# A nanobody interface on a bacterial DUF2513 protein

The target is a bacterial DUF2513 domain-containing protein. The site lies near its C-terminus and comprises two helical segments and the loop between them.

Target sequence: MRIDLEYIAKILDVFLESEKAHVELPELEENGIALKGEPGFFDEKLVFHMQIAIDNELIGTKSGLARNIKEIGMHQSIDGMGSIISIPIRLTQKGHDFACALNNKEVLQKLKTEFKDAPFKVIFEGGQKLIEHFMKKKLDEILE

Starting nanobody (VHH) sequence: EVQLVESGGGLVQAGGSLRLSCVASGIDIEDYFNAWYRQPPGNERDWVATILGDETFYADSVKGRFTVSRDNAKNTLYLQMNSLEPEDTATYYCWDIDSYIWGQGTLVTVSS

Predicted structure:
Amino acid sequence: MRIDLEYIAKILDVFLESEKAHVELPELEENGIALKGEPGFFDEKLVFHMQIAIDNELIGTKSGLARNIKEIGMHQSIDGMGSIISIPIRLTQKGHDFACALNNKEVLQKLKTEFKDAPFKVIFEGGQKLIEHFMKKKLDEILE
Amino acid sequence: EVQLVESGGGLVQAGGSLRLSCVASGIDIEDYFNAWYRQPPGNERDWVATILGDETFYADSVKGRFTVSRDNAKNTLYLQMNSLEPEDTATYYCWDIDSYIWGQGTLVTVSS
């Protein structure tokens, strides 16, 4: 499974749009992100992208960085059955920066086309540079 | 005026080596996000390699064969291409993300 930038952008945007300091997994479902696929099993796209977010330090808990999906409330039994525990989770600063970059439609589109198959660090740093560029361009247009 | 000019392309036999250069003018490429892309005939443009500060990143198809580097004194980005294969045939482009400038490209043809 490859990273779906539109999908991860939708996940991270739940945190950006929340008025609370922390989000819990049920809030993802309230915002159109399926938590489970087959009855009793986590949605595979969710598991993959949450693991990517953890691996890249985009999300954390009240006490620090999340280290695995269990620490964010996604528990899997040996037979693969999933259960959800409501644990407060948040964007890290890095997660916030990436979410803000992906929330710009021009940046998102450029990342999907020009950074196809690039590793996450390249995508992340490219997004930060693109958002800087577009913000500077808008400012120059206003100050003419 | 900001410009990127690629050079060093040409015809080479499989297993051969080639070094591409991209000379920048009007901007400093030091510490910036710079990349090589390639467009095979009749196909979409593909990412090849990125240099970001002192770190380098490569597409899986070129990893271990290609090396991207930068010479700040000459304001030049390089792509060393070794163990070339016919599938490496493409027009190669230099890109600078901060200025949104693409070069005009240099054609690399790898014959069997």

Numbering is sequential along each chain and follows no antibody scheme. All structures and effects on binding described here come from computation, not experiment.

In the starting model, binder framework residues Tyr37 and Arg45 meet target Glu114, and binder Trp47 lies against the loop. The CDRs mostly face the target helix bearing Lys121, Val122, Lys129 and His133. Each candidate is made from, and compared with, the parent, meaning the best design so far.

## The two ends of the target helix

Candidate 1 carries F57Y in CDR2, where the phenylalanine rests on target Pro119, Lys121 and Val122. The edit is predicted to be very harmful. The binder can no longer be placed reliably, so its contacts are unknown. The added hydroxyl may be crowded, or lack a hydrogen-bond partner, on this largely nonpolar patch.

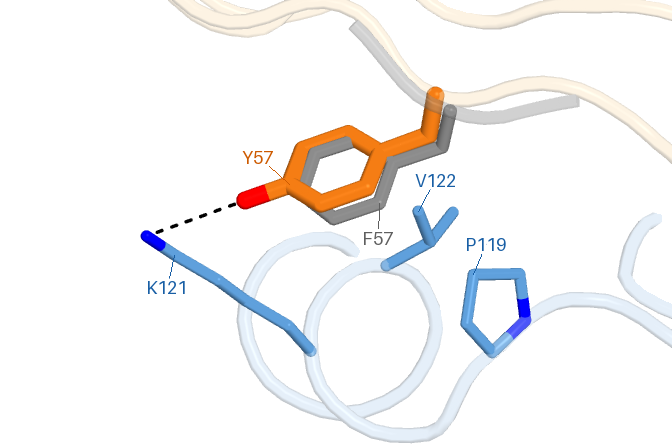
F57Y beside target Pro119, Lys121 and Val122, with the old side chain gray, the new one orange and target residues blue. These views use one predicted model apiece and draw its polar contacts as dashes; a bond that most other predictions lack is treated as absent in the text.

Candidate 2 makes Y100K, replacing a CDR3 tyrosine that contacts target Leu130 and His133. This change is predicted to be severely harmful and yields no dependable bound arrangement. A positive charge plausibly suits neither the nonpolar leucine nor the target's nearby lysines.

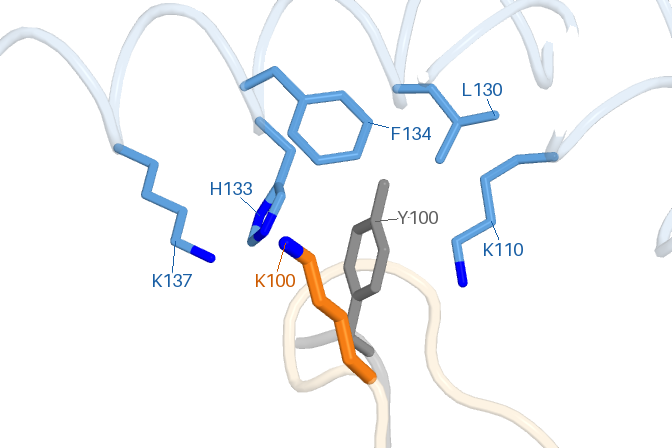
Y100K, laid onto the parent's pose, with target Lys110, Leu130, His133, Phe134 and Lys137.

## The surface around target Glu125 and Gly126

Candidate 3 combines L52S and I97F. Binder Leu52 in CDR2 touches target Glu125, while Ile97 in CDR3 sits among target Phe115, Gly126, Lys129 and Leu130. Together the edits are predicted to be strongly harmful, and the binder's position becomes uncertain. Serine may give up packing, or the phenyl ring may be too bulky; the two effects cannot be separated.

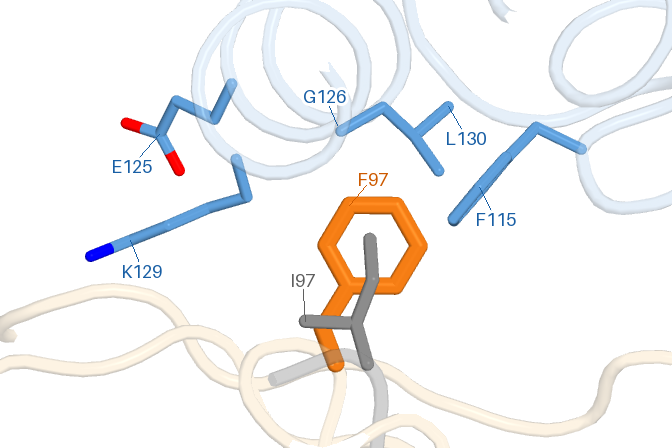
I97F among target Phe115, Glu125, Gly126, Lys129 and Leu130.

Candidate 4 alters CDR1 with Y32E and F33I. Binder Tyr32 has no consistent target contact, whereas Phe33 covers target Phe115, Val122, Glu125 and Gly126. The pair is predicted to be harmful, and no trustworthy complex emerges. Beta-branched isoleucine might fit the helix poorly, or the new charge might disturb CDR1.

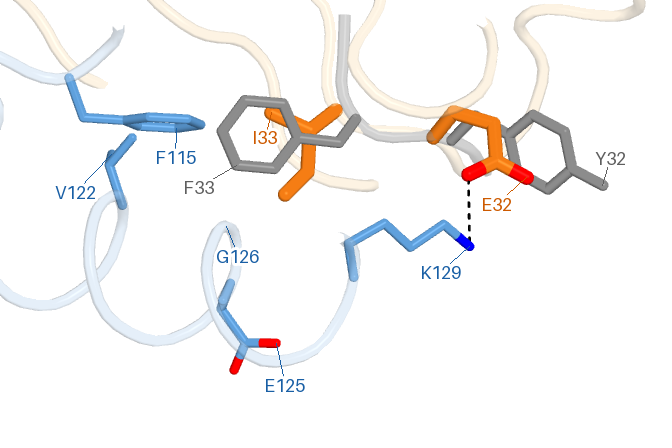
F33I and Y32E, with target Phe115, Val122, Glu125, Gly126 and Lys129.

Candidate 5 replaces that same Phe33 ring through the single edit F33M. The substitution is predicted to be helpful, and this candidate becomes the parent. Binder Met33 retains target Val122, Glu125 and Gly126 but no longer touches Phe115. Its flexible, unbranched chain may follow the helix surface more comfortably than a rigid ring.

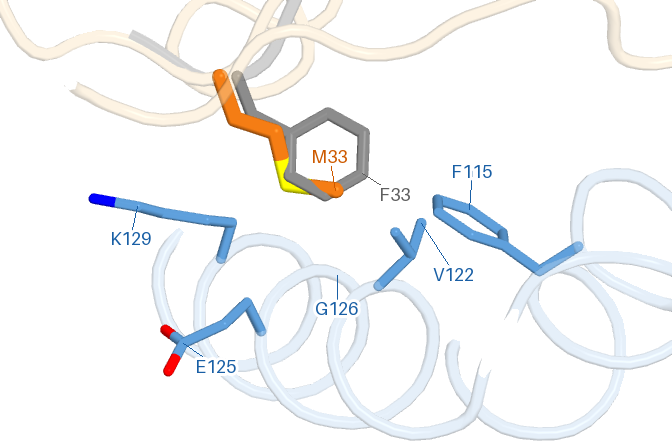
F33M near target Phe115, Val122, Glu125, Gly126 and Lys129.

Candidate 6 pairs E30K, at a CDR1 position without lasting target contact, with I97V, which shortens the side chain facing target Phe115, Gly126, Lys129 and Leu130. Predicted to be helpful as a pair, both edits are carried forward. Binder Val97 touches only target Lys129, which binder Met33 now also reaches. Relief of crowding is one possible reason, although the charge reversal could act at a distance.

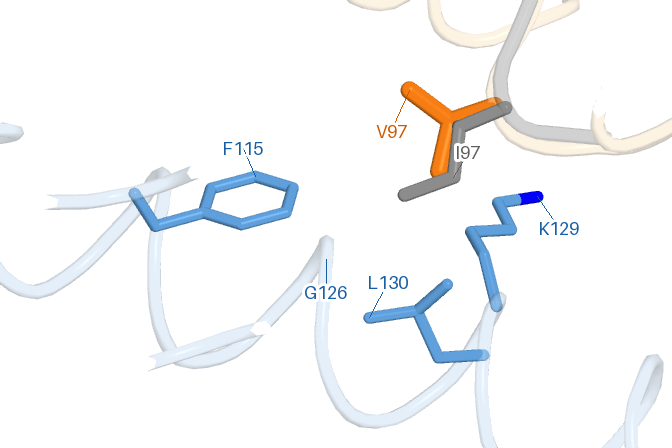
I97V beside target Phe115, Gly126, Lys129 and Leu130.

## CDR2 and CDR3 along the target's lysines

Candidate 7 introduces D98F and Y100F in CDR3. In the current parent, binder Asp98 forms a salt bridge with target Lys129, and binder Tyr100 hydrogen-bonds to target Lys110 while lying against it and Leu130, His133 and Phe134. The combination is predicted to be very harmful, leaving the binding mode unresolved. Phenylalanine can make neither polar interaction, and either loss could contribute.

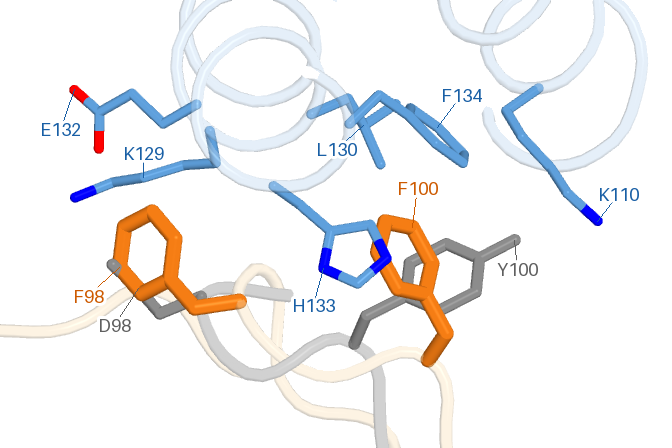
Y100F and D98F, laid onto the parent's pose, near target Lys110, Lys129, Leu130, His133 and Phe134.

Candidate 8, L52F, enlarges the CDR2 leucine next to target Glu125. It is predicted to be harmless, with essentially no change, and the parent stays. The ring spans target Glu125 and Lys129, and binder Glu55 gains packing against target Lys121, but binder Met33 loses target Val122 and Lys129. These shifts may cancel.

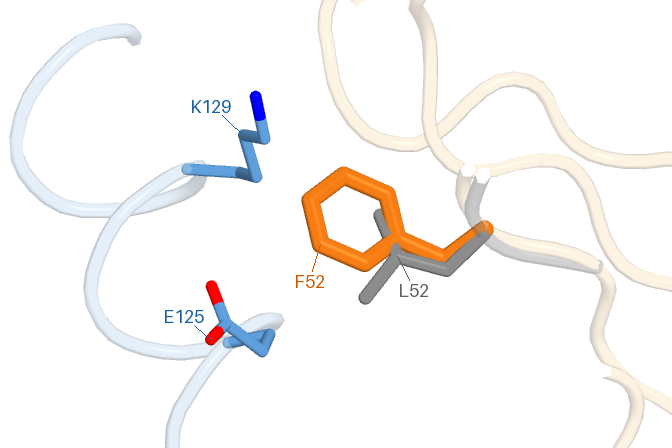
L52F with target Glu125 and Lys129.

In candidate 9, E55Q neutralizes the CDR2 glutamate that is salt-bridged to target Lys121, and Y100I removes the ring contacting target Lys110, Leu130, His133 and Phe134. The result is predicted to be highly harmful. Binder Gln55 holds Lys121 by a hydrogen bond, and binder Ile100 reaches only Lys110. Binder Met33 also loses target Glu125 and Lys129, and binder Trp95 loses target Leu130, suggesting a wider loosening along the helix.

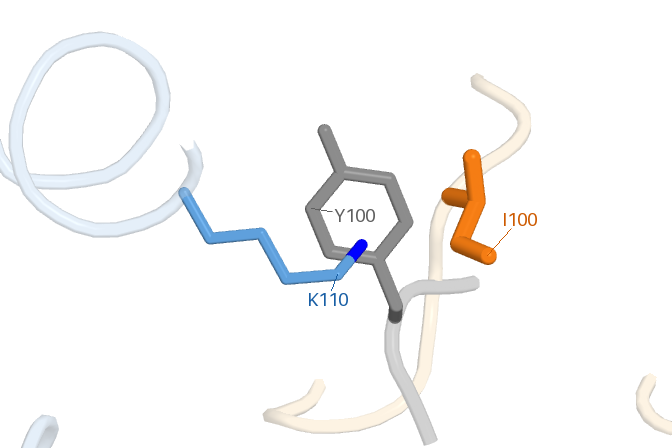
Y100I with target Lys110, the parent binder laid onto the new pose.

Candidate 10 carries E55D and D98A, at the acidic residues paired with target Lys121 and Lys129, respectively. These edits are predicted to be harmful. Binder Asp55 preserves its salt bridge, while Ala98 still touches Lys129 and hydrogen-bonds through its backbone to target His133. Binder Val97 takes over target Leu130 from binder Trp95, and binder Tyr100 loses target Phe134. The cost may lie partly in lost charge pairs, both at position 98 and between binder Arg45 and target Glu114.

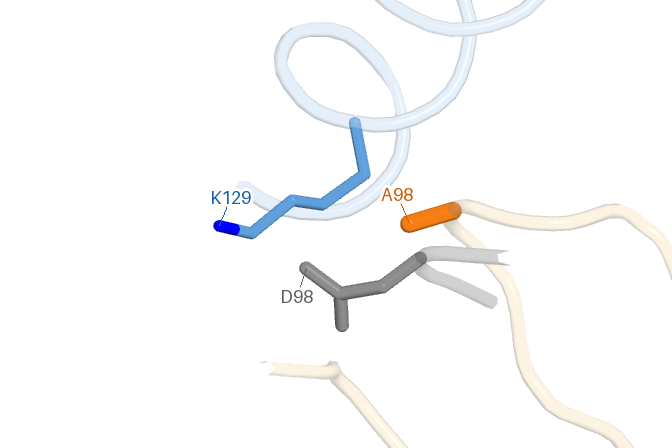
D98A beside target Lys129.

Candidate 11 joins F57H, at the ring on target Pro119, Lys121 and Val122, with D98N, at the salt bridge to target Lys129. The predicted effect is harmful. Binder His57 keeps only Val122, Asn98 touches Lys129 without pairing charges, and binder Val97 trades target Lys129 for Leu130. As with F57Y, a more polar ring may suit this patch poorly, although D98N could share the cost.

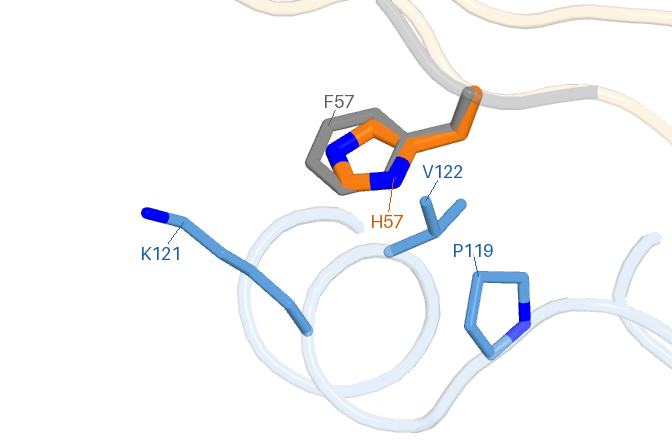
F57H near target Pro119, Lys121 and Val122.

## The target's Phe115–Val122 patch and its flanks

Candidate 12 makes N34L and T50F. Asn34 in CDR1 has no regular contact with the target, and Thr50 in CDR2 touches target Val122. The pair is predicted to be helpful and passes into the new parent. Binder Phe50 bridges target Phe115 and Val122. Binder Trp47 gains a hydrogen bond to the backbone of target Lys116, and binder Leu52 and Glu55 settle against target Lys121. Fuller coverage of the nonpolar patch is a likely reason, but Leu34 may contribute indirectly.

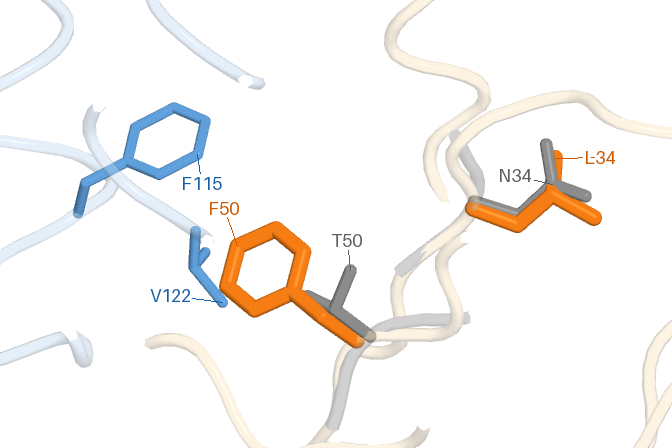
T50F and N34L, with target Phe115 and Val122.

Candidate 13 combines F50A, which removes the ring on target Phe115 and Val122, with Y100R, which replaces the tyrosine engaging target Lys110, Leu130, His133 and Phe134. This is predicted to be severely harmful, and the complex cannot be modelled with confidence. Alanine probably leaves a gap, while arginine may share the difficulty of lysine at position 100.

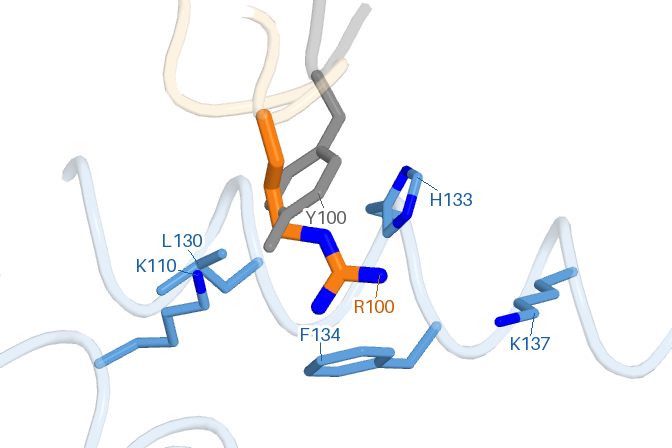
Y100R near target Lys110, Leu130, His133, Phe134 and Lys137.

Candidate 14 restores two starting residues through M33F and F50T. Binder Met33 contacts target Val122, Glu125, Gly126 and Lys129, and binder Phe50 contacts target Phe115 and Val122. Reverting them is predicted to be harmful. Phe33 exchanges Lys129 for Phe115, and Thr50 reaches only Val122. Binder Trp47 loses its bond to target Lys116, and binder Leu52 leaves target Lys121. Binder Leu34 is still present, so it appears insufficient to sustain those contacts.

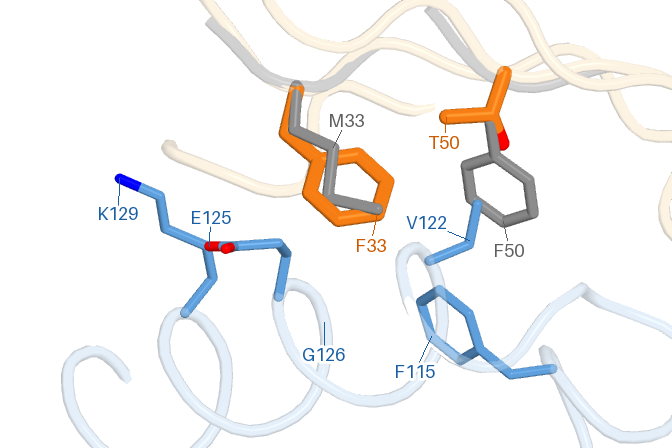
M33F and F50T facing target Phe115, Val122, Glu125, Gly126 and Lys129.

Candidate 15, E55P, replaces the glutamate that both rests against target Lys121 and pairs with its charge. Proline here is predicted to be harmful. It only grazes the lysine, although binder Leu52 gains target Val122. The missing salt bridge is a plausible cause, and proline may also constrain CDR2 unfavorably.

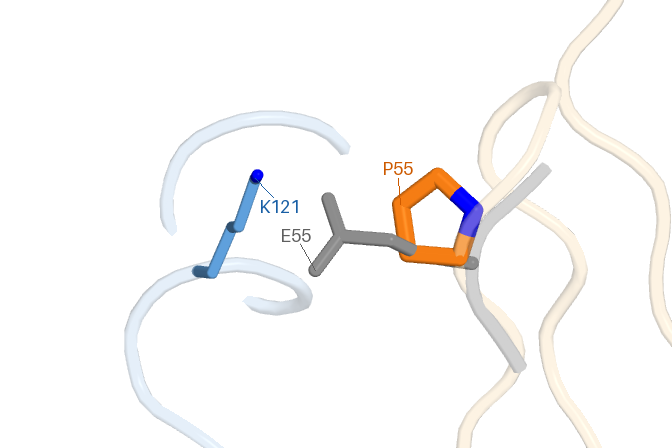
E55P beside target Lys121.

Candidate 16 makes D98Y and Y100L, changing the aspartate paired with target Lys129 and the tyrosine that meets target Lys110, Leu130, His133 and Phe134. The edits are predicted to be harmless but bring no clear gain, so they are not kept. Binder Tyr98 lies along target Lys129, Glu132 and His133, with a backbone hydrogen bond to His133. Binder Leu100 touches target Lys110, His133 and Phe134. Binder Val97 gains target Phe115 and Leu130, while binder Trp95 loses Leu130. Broader packing may offset the lost side-chain salt bridge and hydrogen bond, which therefore seem replaceable. The contacts do not explain why D98F with Y100F fares so differently.

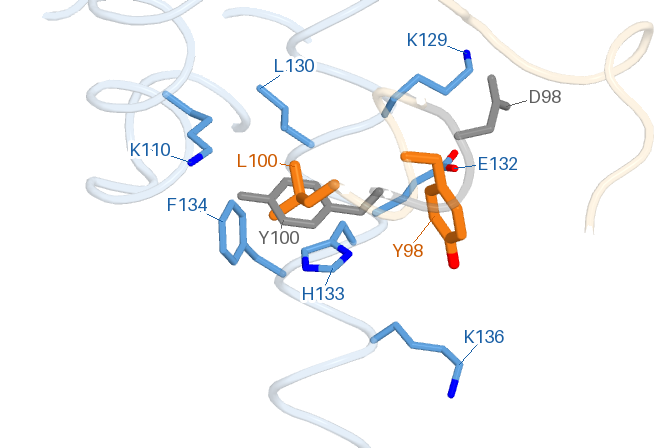
Y100L and D98Y near target Lys110, Lys129, Leu130, Glu132, His133 and Phe134.

## The interface as a whole

The best design overall is candidate 12, which carries E30K, F33M, N34L, T50F and I97V. It is predicted to bind far better than the starting nanobody, and its interface is modelled with confidence.

Final sequence: EVQLVESGGGLVQAGGSLRLSCVASGIDIKDYMLAWYRQPPGNERDWVAFILGDETFYADSVKGRFTVSRDNAKNTLYLQMNSLEPEDTATYYCWDVDSYIWGQGTLVTVSS

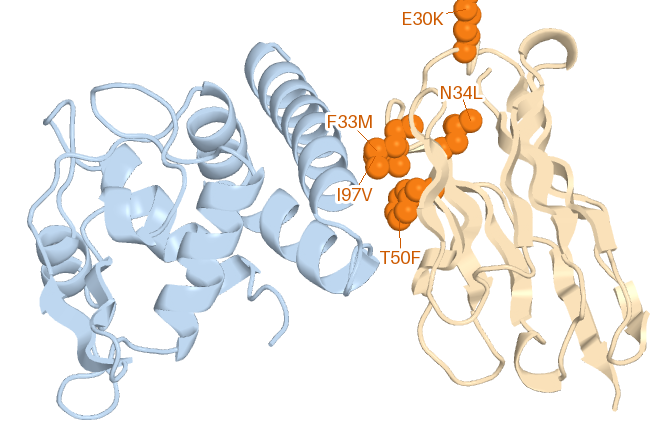
The final complex, with the target pale blue, the binder pale orange and side chains that differ from the start as orange spheres.

The predictions favor well-fitted nonpolar coverage of target Phe115, Pro119, Val122 and Gly126. On the binder, this means flexible methionine at 33, phenylalanine at 57 and phenylalanine at 50, the last supported only alongside Leu34. Compact valine at 97 is likewise favored only in company with Lys30, while position 52 accepts leucine or phenylalanine. Framework residues Tyr37, Arg45, Trp47 and Trp102 engage target Glu114 and the adjoining loop, but remain untested.

Around this core, the predictions favor an acidic binder residue at 55 facing target Lys121, binder Asp98 facing target Lys129, and binder Tyr100 spanning target Lys110, Leu130, His133 and Phe134. Tyr98 with Leu100 is a comparable alternative in CDR3. The predictions argue against more polar rings at 57, proline at 55 and positive charge at 100, and against giving up polar contacts without enough packing in return.